# Fitting a nanobody to a mixed polar and nonpolar site

How can one binder cover leucine and tyrosine side chains while satisfying the charges and backbone groups beside them? Burying nonpolar surface is generally favorable, but polar groups that lose water need new partners. This is the problem posed by a ribosomal L7Ae/L30e/S12e/Gadd45 family protein from a Nanoarchaeota archaeon.

Target sequence: MSLTELKKALKEKTITFGTEKTLKMLRDGKAKKVFISSNCPEATKETIEYYVKLNNIDLIKLRIPNDEIGLTCKKQFGISVLCY

Starting nanobody: EVQLVESGGGLVQPGGSLRLSCAASGVTFSDSIMGWFRQAPGKGREFVATHIRVSSGGRTNYADSVKGRFTISRDNAGNSVYLQMNSLRAEDTAVYYCLFDDGSGRPQGPPNPYWGQGTQVTVSS

Here is the predicted structure of the unmutated complex.
Amino acid sequence: MSLTELKKALKEKTITFGTEKTLKMLRDGKAKKVFISSNCPEATKETIEYYVKLNNIDLIKLRIPNDEIGLTCKKQFGISVLCY
Amino acid sequence: EVQLVESGGGLVQPGGSLRLSCAASGVTFSDSIMGWFRQAPGKGREFVATHIRVSSGGRTNYADSVKGRFTISRDNAGNSVYLQMNSLRAEDTAVYYCLFDDGSGRPQGPPNPYWGQGTQVTVSS
């Protein structure tokens, strides 16, 4: 279910990859939806949840780890956090 | 040191209006988020509204339950945020908390939001 939303976003949206870039988008109020990996570090997850709430947007907690998200996004690195 | 002082709460009849104020002191703004949360008896804190300043064009966000009835606004010169509450309902009864995040919780550190002590809003016939 949530992986389907990621694959749709990859086709339809310009994706921002990475924790620091996503947090910057959130603080600037520019993010519309955020995805995190199943193995996202707890401190990072809590910070993301805080800003997602302030932006009143959706947070999708994927059931796959960062290395599988990287493969799904056709990247040669793991992705713990991404947004559009 | 950042301090937040809320005011404007009180008792009001259903359909009435109140305006909450939150003055922030000890701040220097560049990219800041100010907002309001509320907590009804026996419930957790609930998001109400935010105002995100600067490069995002002063974006506002509202909980669905208050959209169209509540308006957040900001006075950057006075470091204050306001919540105009119209068409109040019994379910709006809560302690309203001001939130301030001045960007000190940047990507290299955890978030460091500041909270006020809260102001009581009671909507009762």
């Amino acid at each position: 279910m949530s992986l389907t939303e990621l694959k749709k976003a990859l086709k339809e949206k310009t994706i921002t990859f990475g924790t620091e870039k996503t947090l910057k988008m959130l603080r600037d109020g520019k993010a519309k939806k955020v995805f995190i990996s199943s193995n996202c570090p707890e401190a990072t997850k809590e910070t993301i949840e805080y800003y997602v709430k302030l932006n009143n947007i959706d947070l999708i907690k994927l059931r796959i780890p960062n290395d599988e998200i990287g493969l799904t996004c056709k990247k040669q690195f793991g992705i713990s956090v991404l947004c559009y | 040191e950042v301090q937040l002082v809320e005011s404007g709460g009180g008792l009001v009849q259903p359909g009435g209006s109140l305006r909450l104020s939150c003055a922030a002191s000890g701040v220097t703004f560049s990219d800041s988020i100010m907002g309001w949360f509320r907590q009804a008896p026996g419930k957790g804190r609930e998001f109400v509204a935010t105002h995100i300043r600067v490069s995002s064009g002063g974006r506002t966000n509202y909980a669905d339950s208050v959209k169209g009835r509540f308006t957040i606004s900001r006075d950057n010169a006075g470091n204050s945020v306001y919540l105009q509450m119209n068409s109040l309902r019994a379910e709006d009864t809560a302690v309203y908390y001001c939130l301030f995040d001045d960007g000190s919780g940047r990507p290299q550190g955890p978030p460091n939001p500041y909270w006020g002590q809260g102001t009581q809003v009671t909507v009762s016939s």

Numbering runs sequentially along each chain, without an antibody scheme. The site spans target helix residues around Glu20 to Asp28 and Thr47 to Asn55, plus adjoining loops. The nanobody meets it with its framework and its three binding loops, CDR1 to CDR3.

All structures here are computed, and every verdict on binding is a prediction from scoring them. Each round alters the baseline, the best design so far. Substitutions arrive in groups, so individual explanations are inferences.

## I52M/G103L/Q108L

Ile52 in CDR2 touches target Gly29, while Gly103 and Gln108 in CDR3 lack steady partners. What do a methionine and two leucines do?

Predicted binding is improved, and this becomes the baseline. Met52 and Leu103 reach target Arg27, and Leu108 meets Glu20. Binder Asn61 gains a hydrogen bond to the Leu54 backbone, and the CDR3 backbone bonds further to Arg27. Covering the hydrocarbon stems of charged residues may help.

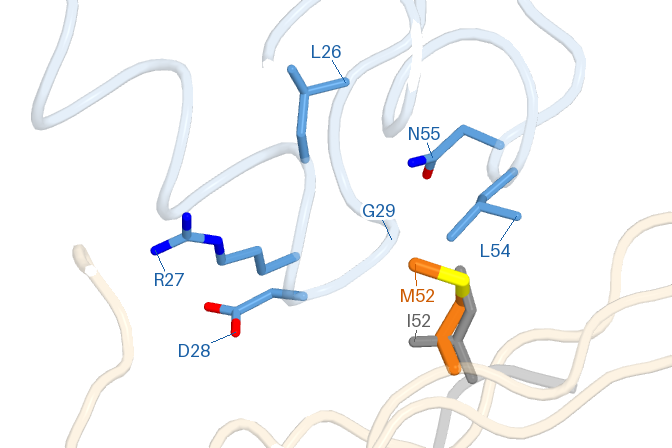
I52M near target Arg27 and Gly29, with the old side chain gray, the new one orange and target residues blue. The close-ups each come from a single predicted structure, whose polar contacts are dashed; the text goes by what most predictions agree on, which may be fewer bonds.

## S30G/P111V/P113K

Ser30 has no steady contact, Pro111 rests on target Thr47, Tyr50 and Tyr51, and Pro113 grazes Tyr50. How does replacing them turn out?

The variant is superior by the score and is carried forward. Val111 keeps both tyrosines, Lys113 lies against Tyr50, and Gly30 stays out of contact. Removing the prolines may let CDR3 settle more comfortably.

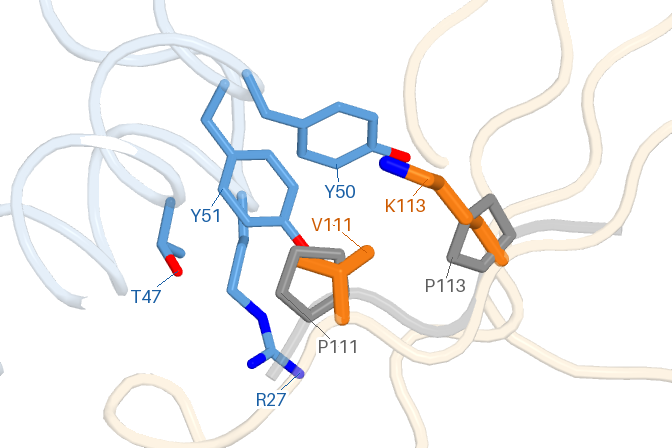
P111V/P113K beside target Thr47, Tyr50 and Tyr51.

## G105R/L108G/K113F

The Gly105 backbone hydrogen-bonds to target Arg27, Leu108 covers Thr19 and Glu20, and Lys113 meets Tyr50. What follows from redistributing their bulk?

Predicted binding is much weaker. Phe113 retains Tyr50, but Arg105 loses the bond and Gly108 only brushes the helix, probably loosening CDR3.

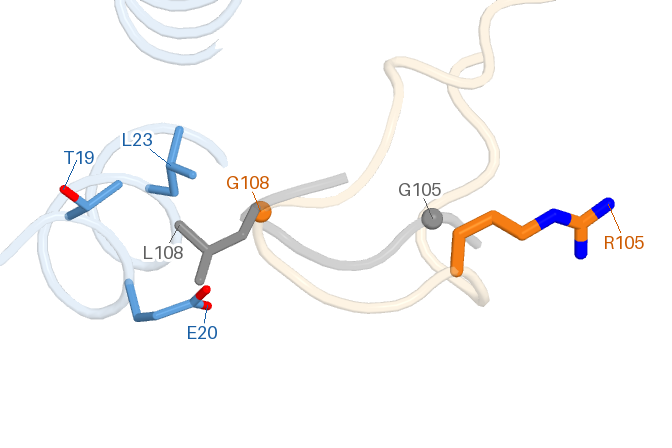
L108G/G105R with target Thr19, Glu20 and Leu23.

## S56Y/L99P/G105N

Ser56 touches target Asp28, Leu99 sits against Leu54, and Gly105 bonds to Arg27. How do tyrosine, proline and asparagine compare?

The design is far inferior by the score. Tyr56 adds target Lys30, but Pro99 trades Leu54 for Tyr50, Asn105 disengages, and binder Asn61 loses its bond to Leu54. The losses around Leu54 and Arg27 plausibly outweigh the gains.

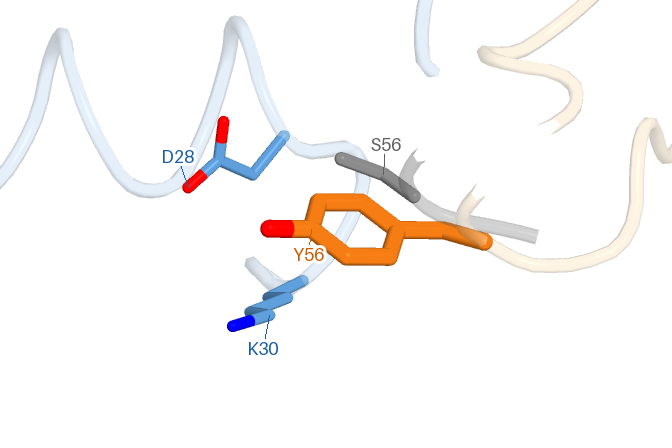
S56Y beside target Asp28 and Lys30.

## T50V/D101F/P107M

Thr50 hydrogen-bonds to the target's Leu54 backbone, Asp101 to Tyr50 and Tyr51, and Pro107 leans on Glu20 and Arg27. What if all three become valine, phenylalanine and methionine in turn?

Predicted binding is sharply reduced. The nanobody docks differently, with Val50 and Phe101 on target Leu71 and Met107 unengaged. Neither valine nor phenylalanine can supply the side-chain hydrogen bonds that likely helped orient it.

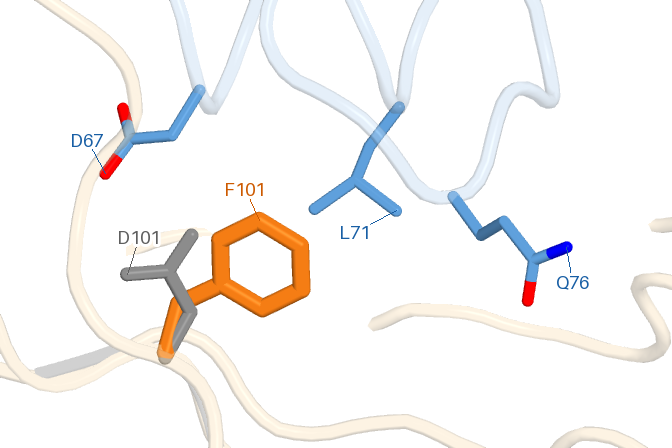
D101F near target Asp67, Leu71 and Gln76, with the old binder laid onto the new pose.

## M52R/G105L/L108F

Met52 contacts target Gly29, Gly105 bonds to Arg27, and Leu108 meets Thr19 and Glu20. What do larger residues bring?

They bring much weaker predicted binding. Arg52 hydrogen-bonds to target Asn55 and the Arg27 backbone, yet Leu105 loses contact, Phe108 only skims Glu20, and binder Arg53 loses its salt bridge to Asp28. The new bonds apparently cannot compensate.

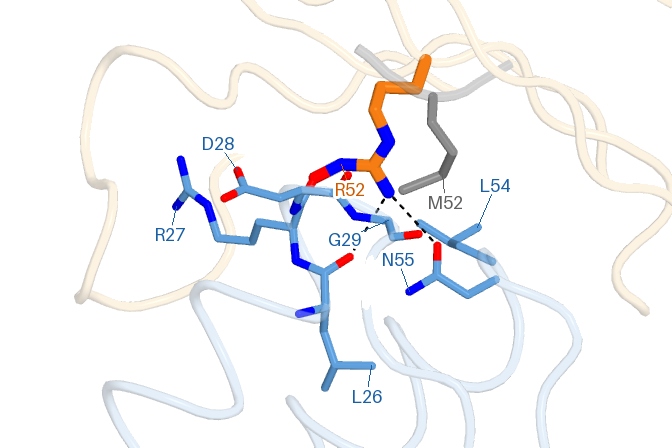
M52R among target Arg27, Asp28, Gly29 and Asn55.

## T50W/P107H/K113F

Thr50 engages target Leu54, Pro107 touches Glu20 and Arg27, and Lys113 touches Tyr50. How do aromatic rings fare here?

By the score, the variant is far inferior. No reliable pose emerges, so contacts cannot explain this, though tryptophan may crowd the space threonine fills.

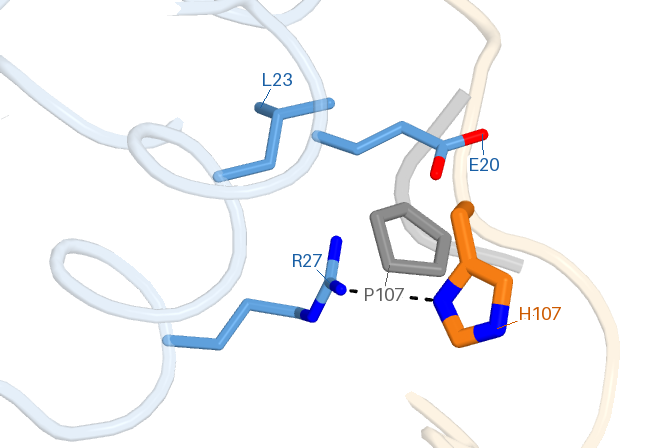
P107H with target Glu20, Leu23 and Arg27.

## I33F/R59P/G105Y

Ile33 in CDR1 lies against target Tyr51 and Leu54, Arg59 bonds to the Gly29 backbone, and Gly105 to Arg27. What happens when each gains a ring?

Predicted binding is greatly reduced, and the nanobody cannot be placed with confidence. The cause is uncertain, although proline cannot reproduce arginine's hydrogen bond.

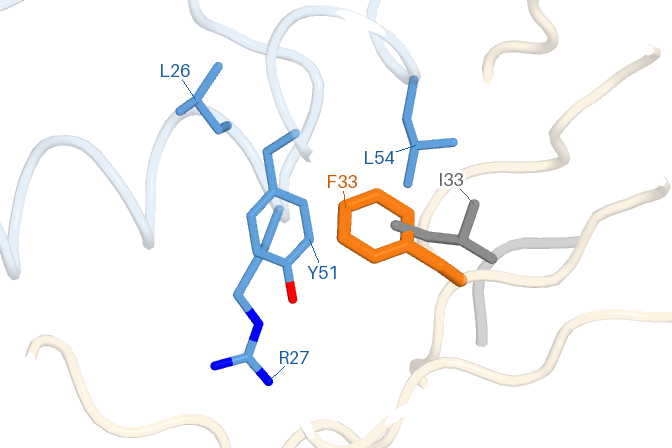
I33F with target Tyr51 and Leu54.

## L99F/L103W/V111M

Leu99 touches target Leu54, Leu103 engages Arg27 and Tyr51, and Val111 covers Tyr50 and Tyr51. What does extra nonpolar bulk do?

Predicted binding is far weaker. Phe99 keeps Leu54, Trp103 adds Thr47 but loses its backbone bond to Arg27, and Met111 gives up Tyr51. Larger side chains may displace the loop.

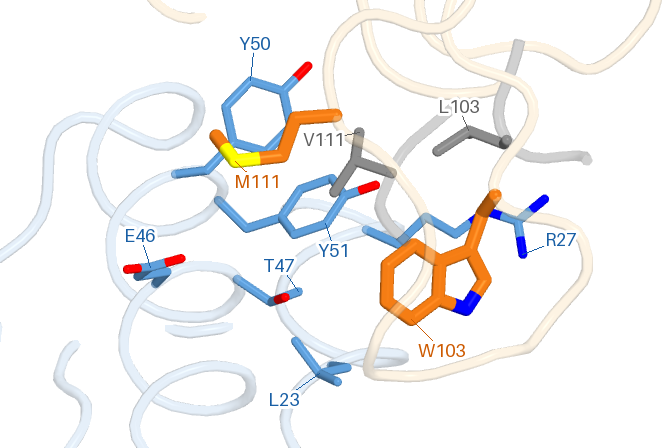
L103W/V111M near target Arg27, Thr47, Tyr50 and Tyr51.

## R53L/V111P/K113Y

Arg53 forms a salt bridge with target Asp28, Val111 meets both tyrosines, and Lys113 meets Tyr50. What comes of removing two charges and restoring a proline?

The result is inferior by the score. Pro111 regains target Thr47 and Tyr113 keeps Tyr50, but Leu53 hardly reaches Asp28. The missing salt bridge is a plausible cost.

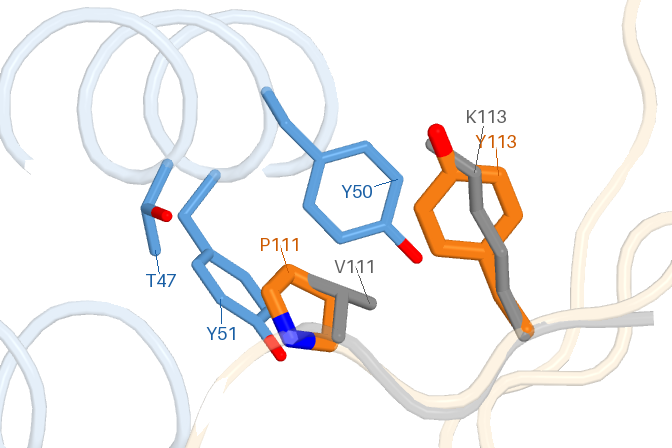
V111P/K113Y beside target Thr47, Tyr50 and Tyr51.

## I33M/R59F/G105Y

Ile33 contacts target Tyr51 and Leu54, while Arg59 and Gly105 bond to Gly29 and Arg27 respectively. How do methionine and two aromatics perform?

Predicted binding is heavily reduced. Phe59 spreads over target Asp28, Gly29 and Asn55 without bonding, Met33 loses Tyr51, and Tyr105 merely grazes Arg27. Binder Thr50 also loses its hydrogen bond. Added surface seems a poor exchange for these bonds.

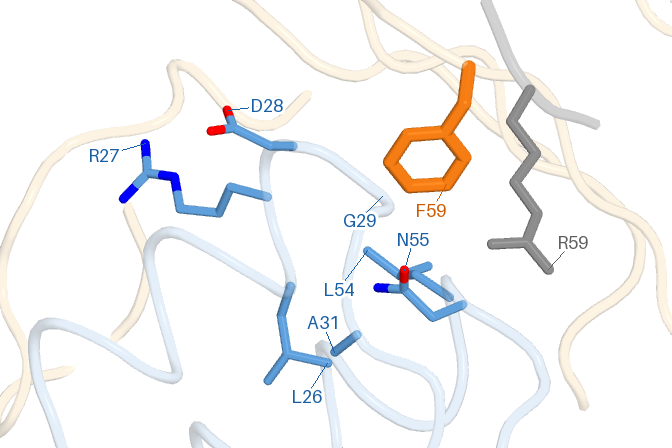
R59F near target Asp28, Gly29 and Asn55.

## S56L/D101E/V111I

Ser56 touches target Asp28, while Asp101 and Val111 share Tyr50 and Tyr51. What does lengthening each side chain change?

This design is far inferior by the score. Leu56 keeps Asp28 and Glu101 still bonds to both tyrosines, but Ile111 loses steady contact. The longer acid may push CDR3 out of position.

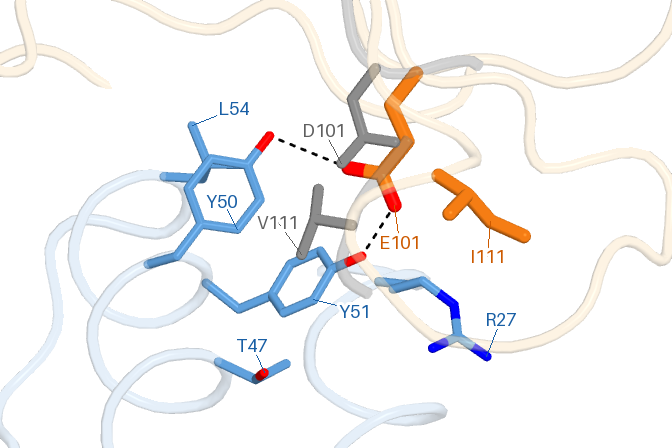
D101E/V111I with target Tyr50 and Tyr51.

## S32N/S55G/R106G

Ser32 and Ser55 have no steady partners, and Arg106 only brushes target Arg27. What results from an asparagine and two glycines?

Predicted binding is stronger, making this the new baseline. The Gly106 backbone bonds to Arg27, and binder Ser56 gains a bond to the Asp28 backbone. Asn32 and Gly55 remain out of contact. Glycine may ease both loops into place, and removing a positive charge near Arg27 may also help.

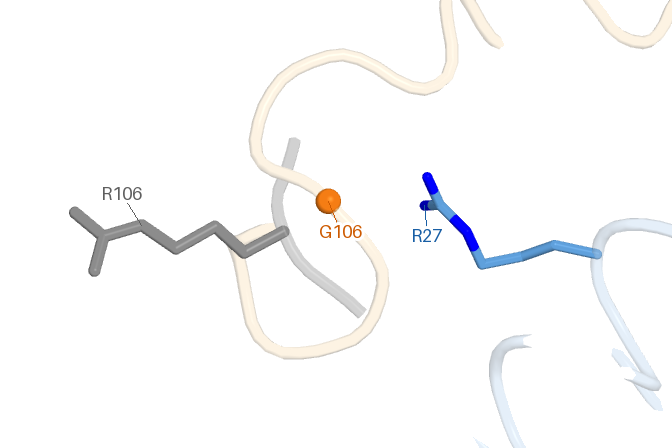
R106G beside target Arg27.

## I33F/S56R/L103Q

Ile33 meets target Tyr51 and Leu54, Ser56 bonds to Asp28, and Leu103 engages Arg27 and Tyr51. How do a ring, a charge and an amide fare?

Predicted binding is much weaker. Without a dependable pose, crowding at binder position 33 and poorer packing at 103 are only guesses.

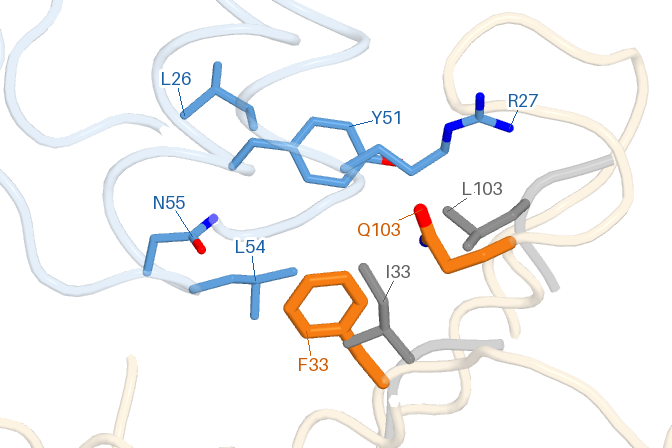
I33F/L103Q with target Arg27, Tyr51 and Leu54.

## D101E/G106Y/L108H

Asp101 bonds to the target tyrosines, Gly106 bonds to Arg27, and Leu108 rests on Glu20. What does this reworking of CDR3 yield?

It is far inferior by the score. Glu101 keeps its bonds, Tyr106 touches target Lys24 and Arg27 without the backbone bond, and His108 disengages. Binder Ile33, Phe37 and Phe47 also lose contacts, suggesting a wider shift.

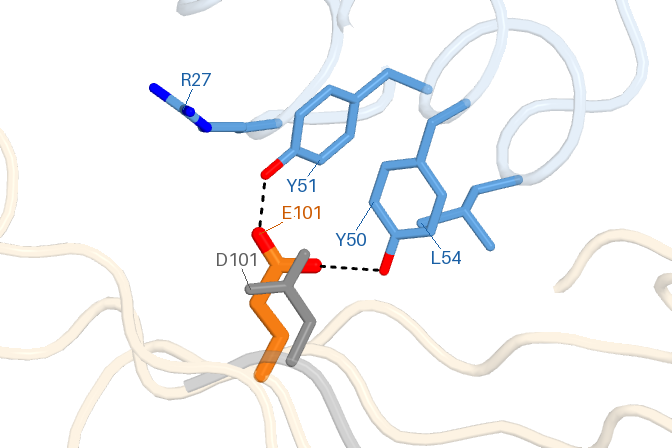
D101E near target Tyr50 and Tyr51.

## R53I/S56G/K113P

Arg53 and Ser56 both hold target Asp28, and Lys113 touches Tyr50. What happens without their polar side chains?

Predicted binding is greatly reduced. Pro113 keeps Tyr50, but Ile53 and Gly56 disengage, and binder Met52 and Arg59 lose their hold on Gly29. A new salt bridge from binder Asp31 to target Arg27 apparently cannot replace these CDR2 contacts.

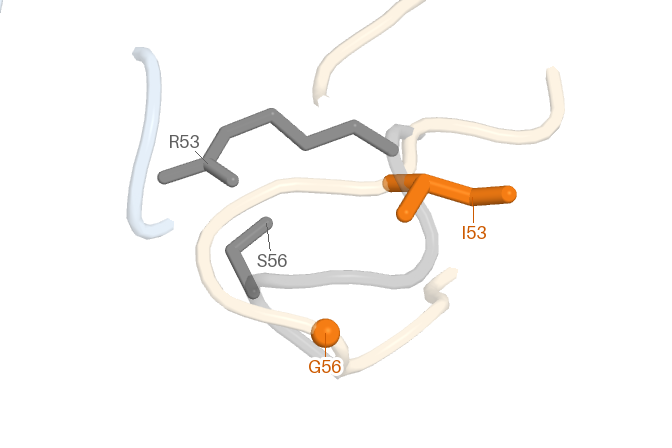
S56G/R53I, with the old binder laid onto the new pose and no target residue close enough to draw.

## L99I/P107Y/L108D

Leu99 touches target Leu54, Pro107 nestles among Glu20, Leu23, Lys24 and Arg27, and Leu108 meets Glu20. How do isoleucine, tyrosine and aspartate compare?

Predicted binding is far weaker, with no trustworthy pose to explain it. Tyr107 might be too large, and Asp108 might repel target Glu20.

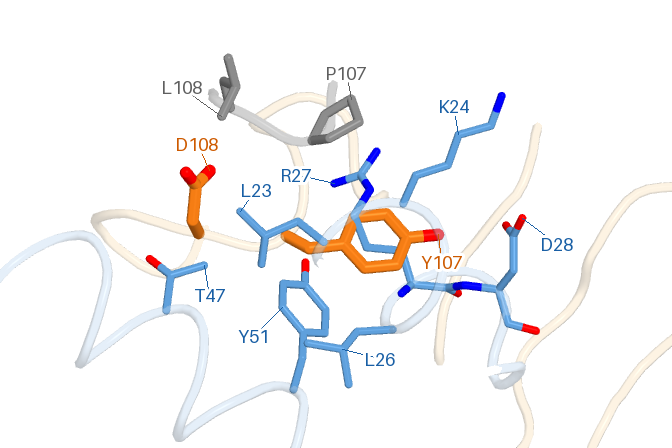
P107Y/L108D laid onto the earlier design's pose, near target Leu23, Lys24 and Arg27.

## T50W/S56N/L103Y

Thr50 and Ser56 bond to the target backbone at Leu54 and Asp28, and Leu103 engages Arg27 and Tyr51. What does enlarging them do?

The variant is far inferior by the score. Its placement is unresolved, so crowding by the new rings remains conjecture.

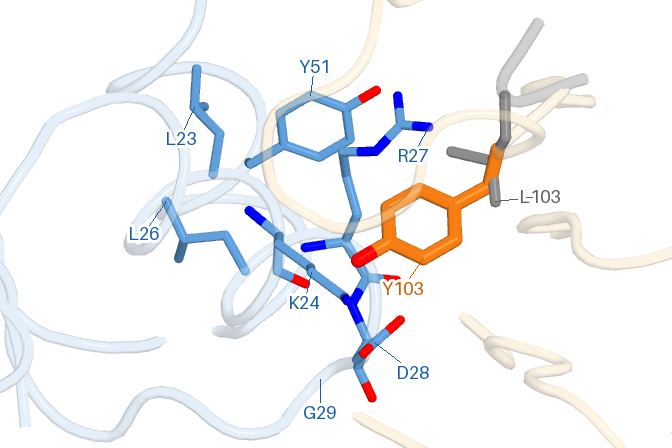
L103Y laid onto the earlier design's pose, near target Arg27 and Tyr51.

## What this target wants from a binder

The best design comes from the S32N/S55G/R106G round and also carries I52M/G103L/Q108L and S30G/P111V/P113K. Its predicted binding is much stronger than the starting nanobody's, and its interface is modeled with confidence.

Final sequence: EVQLVESGGGLVQPGGSLRLSCAASGVTFGDNIMGWFRQAPGKGREFVATHMRVGSGGRTNYADSVKGRFTISRDNAGNSVYLQMNSLRAEDTAVYYCLFDDLSGGPLGPVNKYWGQGTQVTVSS

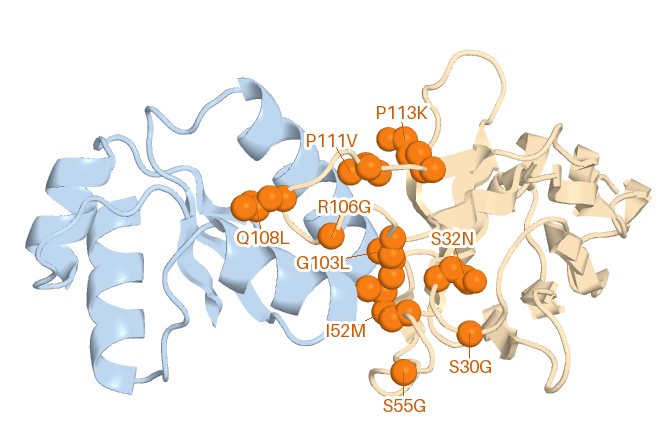
The final complex, with the target pale blue, the binder pale orange and side chains that differ from the start as orange spheres.

Around target Tyr50, Tyr51 and Leu54, the predictions favor moderately sized aliphatic residues: binder Ile33, Leu99, Leu103 and Val111, flanked by framework Phe37 and Phe47. They also favor short polar side chains, with binder Asp101 bonding to both tyrosines, and Thr50 and Asn61 to the Leu54 backbone.

At target Arg27, they favor backbone hydrogen bonds from a CDR3 with glycine at 105 and 106, plus nonpolar cover from Met52, Leu103 and Pro107, extended to Glu20 by Leu108. Target Asp28 and Gly29 are best met by polar CDR2 residues: Arg53 for the salt bridge, and Ser56 and Arg59 for the target backbone.

The predictions disfavor designs that add aromatic bulk at these contacts, replace Gly105, lengthen Asp101 or strip away the partners of target Asp28. No substitution is tested alone, so these preferences describe combinations rather than the worth of any single residue.